The target is a four helix bundle protein from an Acidobacteriota bacterium.

Target sequence: MPKNSYRDLVAWQIAMDLVDEIYRTVRAFPKDETYALSLQMRKAAMSIPCNIAEGHGRFSLRDFRHFLREARASGLELETEITIASRQRYIDVEREAILLEQTARVGQVINGLIRHLGQRLHDG

Starting nanobody, numbered sequentially along the chain: EVKLVESGGGLVQPGGSLRLSCAASGSLTRLVTVGWYRQTPGKQRDLVADILLYLATKYGDSVKGRFTISRDNTKNTVYLQMNSLKPEDTAVYYCYGKDVDDNEYWGQGTQVTVSS

This is the structural model for those sequences.
Amino acid sequence: MPKNSYRDLVAWQIAMDLVDEIYRTVRAFPKDETYALSLQMRKAAMSIPCNIAEGHGRFSLRDFRHFLREARASGLELETEITIASRQRYIDVEREAILLEQTARVGQVINGLIRHLGQRLHDG
Amino acid sequence: EVKLVESGGGLVQPGGSLRLSCAASGSLTRLVTVGWYRQTPGKQRDLVADILLYLATKYGDSVKGRFTISRDNTKNTVYLQMNSLKPEDTAVYYCYGKDVDDNEYWGQGTQVTVSS
């Protein structure tokens, strides 16, 4: 296993877990949504760990922070899409709460990374 | 939860070398920052070295060029290689880590004494 791999980042790991849950969830959506809400949710979910990985590989704290901000934005989009799915009754309120909590934790971890990077960039 | 335990301290002559180890009882990868601080009596803990997100190292001015920090996630261990030791490096050395939520984890410290 290579050192300094994005795979060791908690943010990437929990984002990958979220992708799994989103894929599982949207599989049960009406087929009319296959190229609409289901697609949008999969894209938003996948974008989170992809941006984390790309940012980590940039060898620049400032670039990494930029990509983490992109990942955070995708998380907010996903939160909105989960809420839409619940309002359409594609998921029940218990499932919505679980997915929102998981998405919020991913966002919290990303925000923490952005904060730590900002502190290091400011101090140095 | 992560517990940090230092080892490798001791008495060494000026110009000598010493390697400190910090073993983590939880996953080291849960920490955003891992590193070493040192403290002399009557003073606050000073940064010796740290590693941020496996990407960037930072060293205190007085140790730059002489000390090297590294981490081995597979062994769950952080290392501090100390070369060209001076009497002013005498201190208690603490392993520390910080997670993404700003929880701090400190070892109990290991004494390094550099004397002629």

All structures here were computed, and each change in affinity reflects a prediction model's assessment of the interface rather than a measurement.

## Trial 1: T29→H/L53→V

In the starting design, the first baseline, T29 of CDR1 lay against target D8, and L53 of CDR2 against target F64, L113 and L117. Predicted affinity was essentially unchanged, so the baseline stayed. H29 still met D8. V53 kept F64 and exchanged the two leucine contacts for a backbone hydrogen bond to target H56, perhaps an even trade.

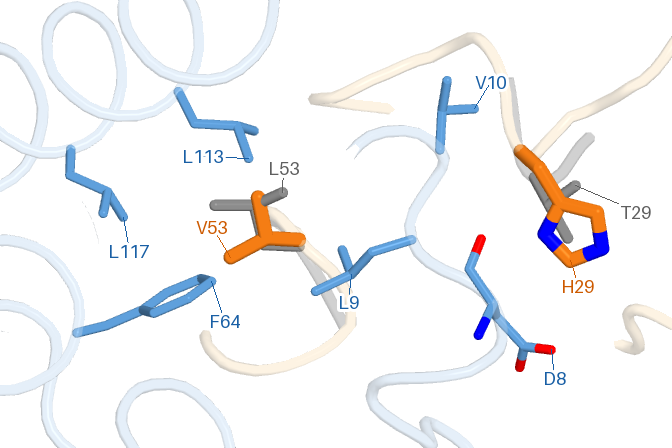
T29→H/L53→V near target D8, F64, L113 and L117, with old side chains gray, new ones orange and target residues blue. Dashes in these pictures mark polar contacts in a single prediction; the discussion ignores those that don't recur across predictions.

## Trial 2: L53→I/D99→N

L53 sat on that hydrophobic patch, while D99 in CDR3 only grazed target H116. Predicted affinity held level, and neither mutation was kept. I53 retained F64 and L117, N99 remained peripheral, and binder K58 gained a salt bridge to target D123. Position 53 seemed to accept different branched aliphatic residues.

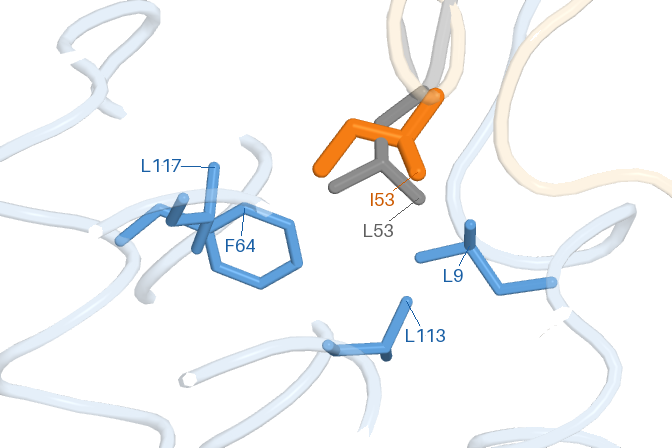
L53→I beside target F64, L113 and L117.

## Trial 3: T29→S/L52→N

T29 touched target D8, and L52 in CDR2 rested on target R120. Predicted affinity fell sharply, and the variant could not be placed reliably. Since position 29 had tolerated histidine, I suspected N52, a short amide ill suited to lying along arginine's aliphatic stem.

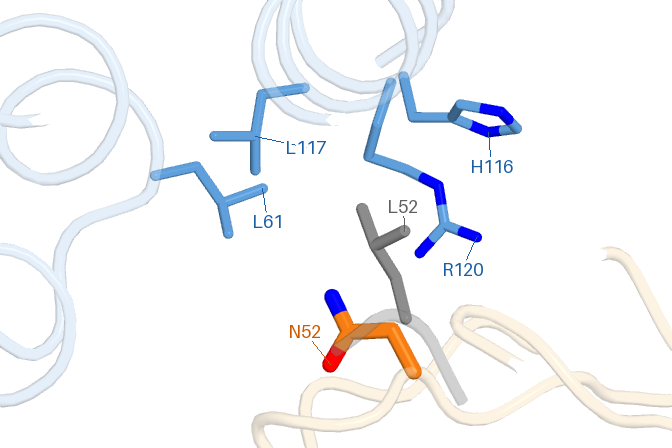
L52→N on the baseline pose, near target H116, L117 and R120.

## Trial 4: D50→M/L53→A

D50 in CDR2 formed a salt bridge with target R120, and L53 covered target F64, L113 and L117. The pair brought a large fall in predicted affinity and left the binding mode uncertain. Methionine removed a charge and alanine most of a hydrophobic side chain, so either could have been responsible.

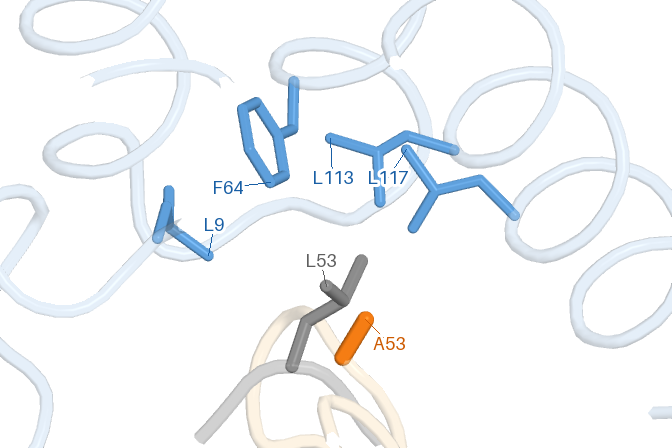
L53→A on the baseline pose, facing target F64, L113 and L117.

## Trial 5: V32→N/Y54→W

V32 in CDR1 contacted target L113 and H116, while Y54 in CDR2 lay against target N4, D8 and L9. Predicted affinity dropped steeply, with no dependable complex to inspect. Asparagine may have offered L113 too little nonpolar surface, or tryptophan may have been too bulky.

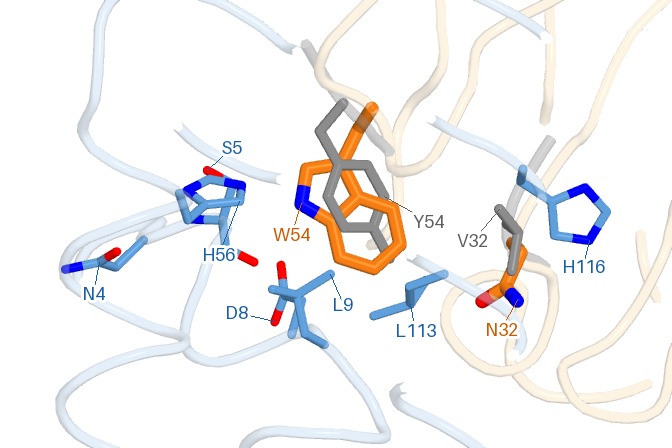
V32→N/Y54→W with target N4, D8, L9, L113 and H116.

## Trial 6: Y54→F/A56→D

Y54 leaned on target N4, D8 and L9, and A56 in CDR2 touched only target L61. Predicted affinity rose, and this variant became the baseline. F54 held the same neighbors without the hydroxyl. Binder D56 kept L61 and added a salt bridge and a backbone hydrogen bond to target R120. A second carboxylate on that arginine was the likelier source of the gain, though it was never tested alone.

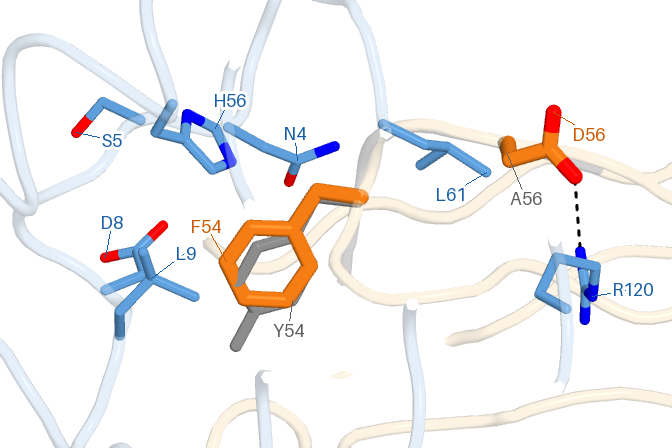
Y54→F/A56→D with target N4, D8, L9, L61 and R120.

## Trial 7: D50→N/L55→I/K98→H

D50 paired with target R120, L55 in CDR2 contacted target H56, L61 and F64, and K98 in CDR3 lay on target H116. Predicted affinity fell a long way, and no clear docking emerged. Neutralizing D50 again was a plausible cause, but the other two mutations could not be excluded.

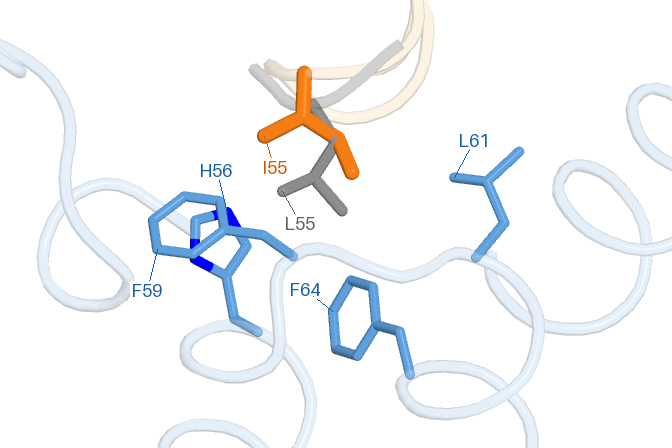
L55→I on the baseline pose, among target H56, F59, L61 and F64.

## Trial 8: D50→E/D56→N/D101→E

Binder D50 and D56 both bridged to target R120, whereas D101 in CDR3 had no persistent partner in this baseline. The result was a steep fall in predicted affinity and an unresolved pose. Lengthening one acid while neutralizing the other probably disturbed the arrangement around R120.

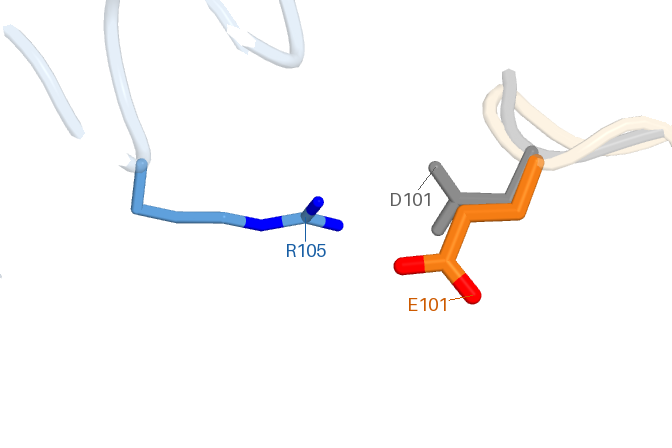
D101→E on the baseline pose, near target R105.

## Trial 9: L53→V/L55→V

L53 now touched target L113 and L117, its backbone hydrogen bonded to target H56, while L55 contacted target H56, L61 and F64. With both shortened, predicted affinity rose, giving a new baseline. V53 kept the hydrogen bond and met F64 and L117, V55 merely brushed H56, and binder V32 regained target L113. Smaller side chains may have let the loop settle better, but the contacts did not clearly explain the gain.

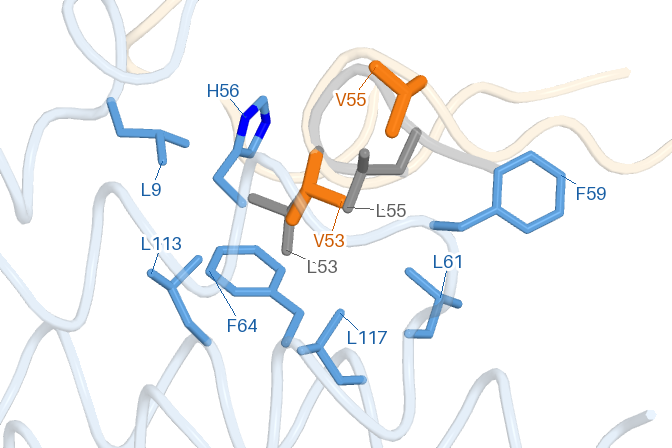
L53→V/L55→V with target H56, L61, F64, L113 and L117.

## Trial 10: F54→R/K58→W

F54 rested on target N4, D8 and L9, and K58 in CDR2 ran alongside target R120. Predicted affinity fell heavily, and the nanobody's placement became unreliable. Arginine might have paired with D8, yet it replaced a hydrophobic ring beside L9, and tryptophan may have crowded R120.

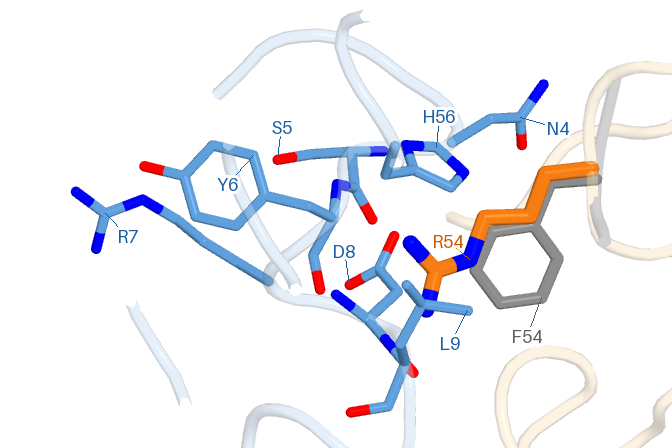
F54→R on the baseline pose, near target N4, D8 and L9.

## Trial 11: L31→F/V32→H/L52→F

L31 in CDR1 had no lasting target contact, V32 touched target L113 and H116, and L52 lay across target H116, L117 and R120. Predicted affinity rose, and all three mutations entered the baseline. F31 stayed off the target, H32 added a hydrogen bond to H116, and F52 extended its reach to L113. Elsewhere, binder V53 traded target L117 for L9, binder V100 picked up target V10, and contacts with target N4 were lost. Fuller coverage of the helix carrying L113 and H116 probably helped, although no mutation was isolated.

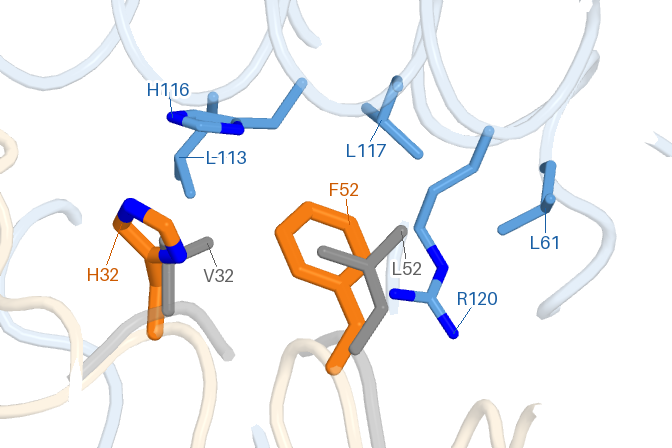
V32→H/L52→F against target L113, H116, L117 and R120.

## Trial 12: R30→T/F54→K

R30 in CDR1 only skimmed target V10, while F54 sat against target S5, D8 and L9. Predicted affinity dropped markedly. T30 remained marginal, and K54 scarcely reached D8. Binder V53 lost target F64, V55 lost target F59, and D56 lost its backbone bond to target R120, suggesting that the ring had braced much of CDR2.

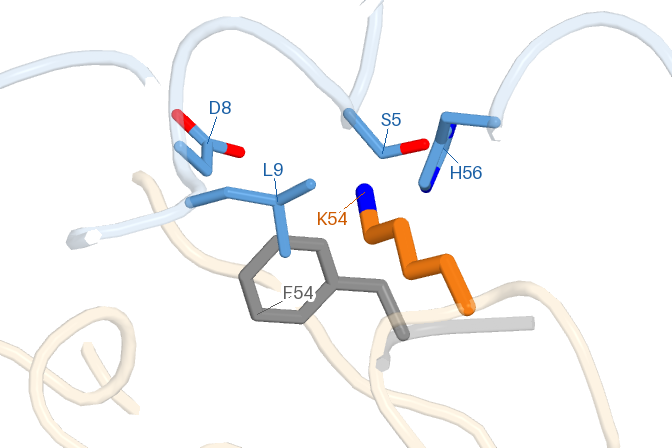
F54→K beside target S5, D8 and L9.

## Trial 13: F52→Y/D101→W

F52 spanned target L113, H116, L117 and R120, and D101 formed a salt bridge with target R105 in this baseline. A large fall in predicted affinity followed, without a trustworthy pose. Burying a hydroxyl at 52 could have been costly, as could swapping the acid for a bulky indole.

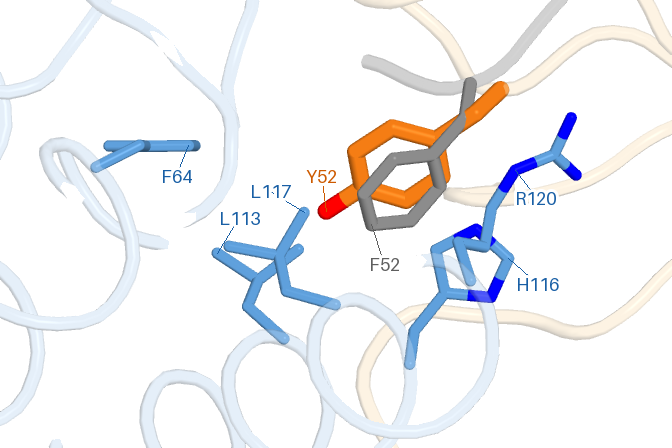
F52→Y facing target L113, H116, L117 and R120.

## Trial 14: K58→Q/V100→L

K58 bridged to target D123 while lying near the like charge of target R120, and V100 in CDR3 touched target V10 and V109. Predicted affinity fell substantially. Q58 stayed on R120 without the salt bridge, and L100 kept both valines. Binder H32 and D102 lost their hydrogen bonds to target H116, though binder T33 gained one. The missing charge, or a shift caused by the larger leucine, may have been to blame.

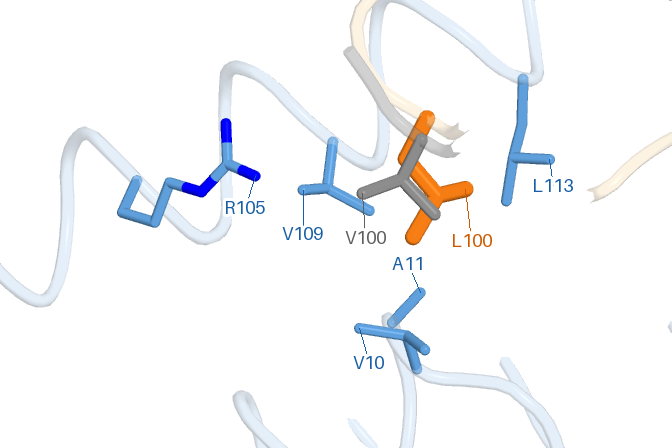
V100→L beside target V10 and V109.

## Trial 15: F54→Y/K98→G

F54 contacted target S5, D8 and L9, and K98 lay against target H116. Predicted affinity fell, though less drastically. Y54 kept the same partners and framework N73 gained a hydrogen bond to target D8, but G98 made no stable contact and binder D102 no longer packed against H116. I read this mainly as lost support around H116, although the restored hydroxyl may have contributed.

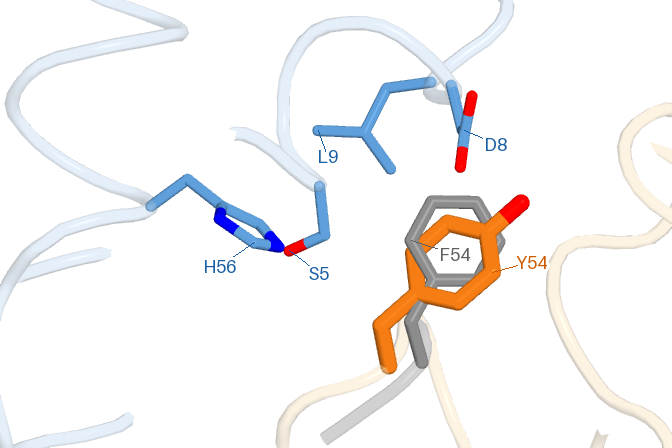
F54→Y with target S5, D8 and L9.

## Trial 16: F52→N/K58→R

F52 covered the target helix from L113 to R120, and K58 paired with target D123. Predicted affinity plunged, leaving no credible arrangement. Arginine preserved the charge at 58, so the loss of hydrophobic surface at 52 seemed the stronger explanation, echoing trial 3.

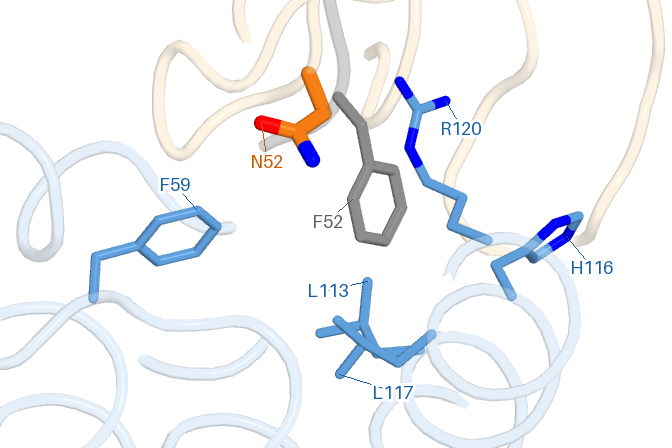
F52→N on the baseline pose, near target L113, H116, L117 and R120.

## Trial 17: K58→S/D102→I

K58 bridged to target D123, while D102 in CDR3 formed a salt bridge with target R115 and a hydrogen bond with target H116. Predicted affinity fell sharply. S58 hardly reached target R120, and I102 only grazed R115. New contacts from binder T33 to target H116 and binder F52 to target L61 apparently could not offset the two lost ion pairs.

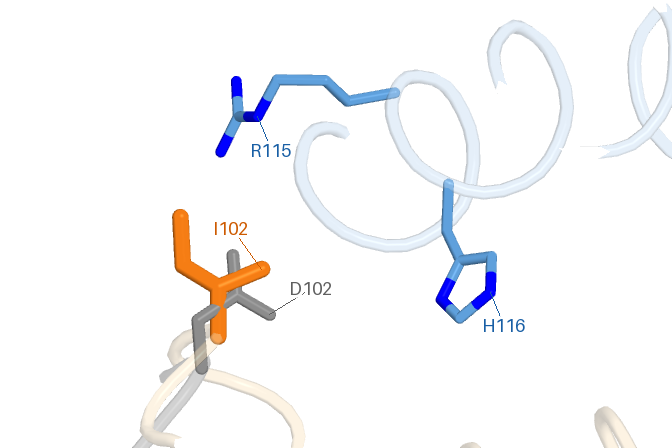
D102→I beside target R115 and H116.

## The resulting design

The best design was that of trial 11, carrying L31→F/V32→H/L52→F/L53→V/Y54→F/L55→V/A56→D. Its interface was modelled with confidence, and its predicted affinity was far above that of the start.

Final sequence: EVKLVESGGGLVQPGGSLRLSCAASGSLTRFHTVGWYRQTPGKQRDLVADIFVFVDTKYGDSVKGRFTISRDNTKNTVYLQMNSLKPEDTAVYYCYGKDVDDNEYWGQGTQVTVSS

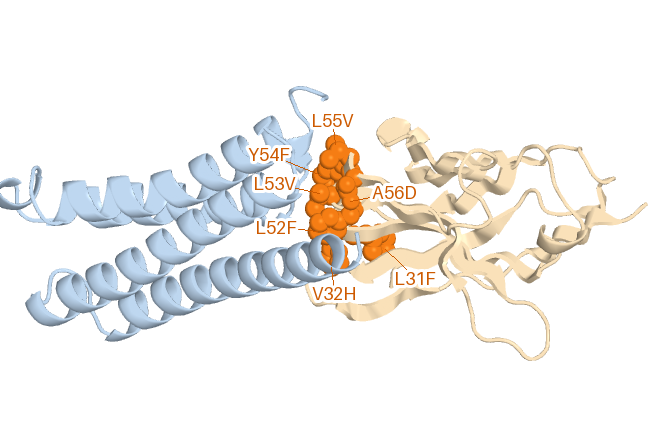
The whole final complex, with the target pale blue, the binder pale orange and side chains that differ from the start as orange spheres.

## What this target wants

Because mutations always came in groups, these preferences are inferences. The predictions favored a hydrophobic CDR2 core: phenylalanine at 52 over target L113, H116, L117 and R120, valines at 53 and 55 near target F59, and phenylalanine at 54 against target S5, D8 and L9. Binder V100 covered target V10 and V109.

Around this core they favored complementary charges, with binder D50 and D56 on target R120, D101 on R105, D102 on R115, and K58 on D123. Target H116 was best served by hydrogen bonds from binder H32 and D102, with K98 alongside.

The predictions argued against asparagine or tyrosine at 52, a basic residue or tryptophan at 54, and stripping the side chain from 53 or 98. Every variant that replaced D50, D56, K58, D101 or D102 lost predicted affinity, even with charge conserved, so they favored leaving that network intact.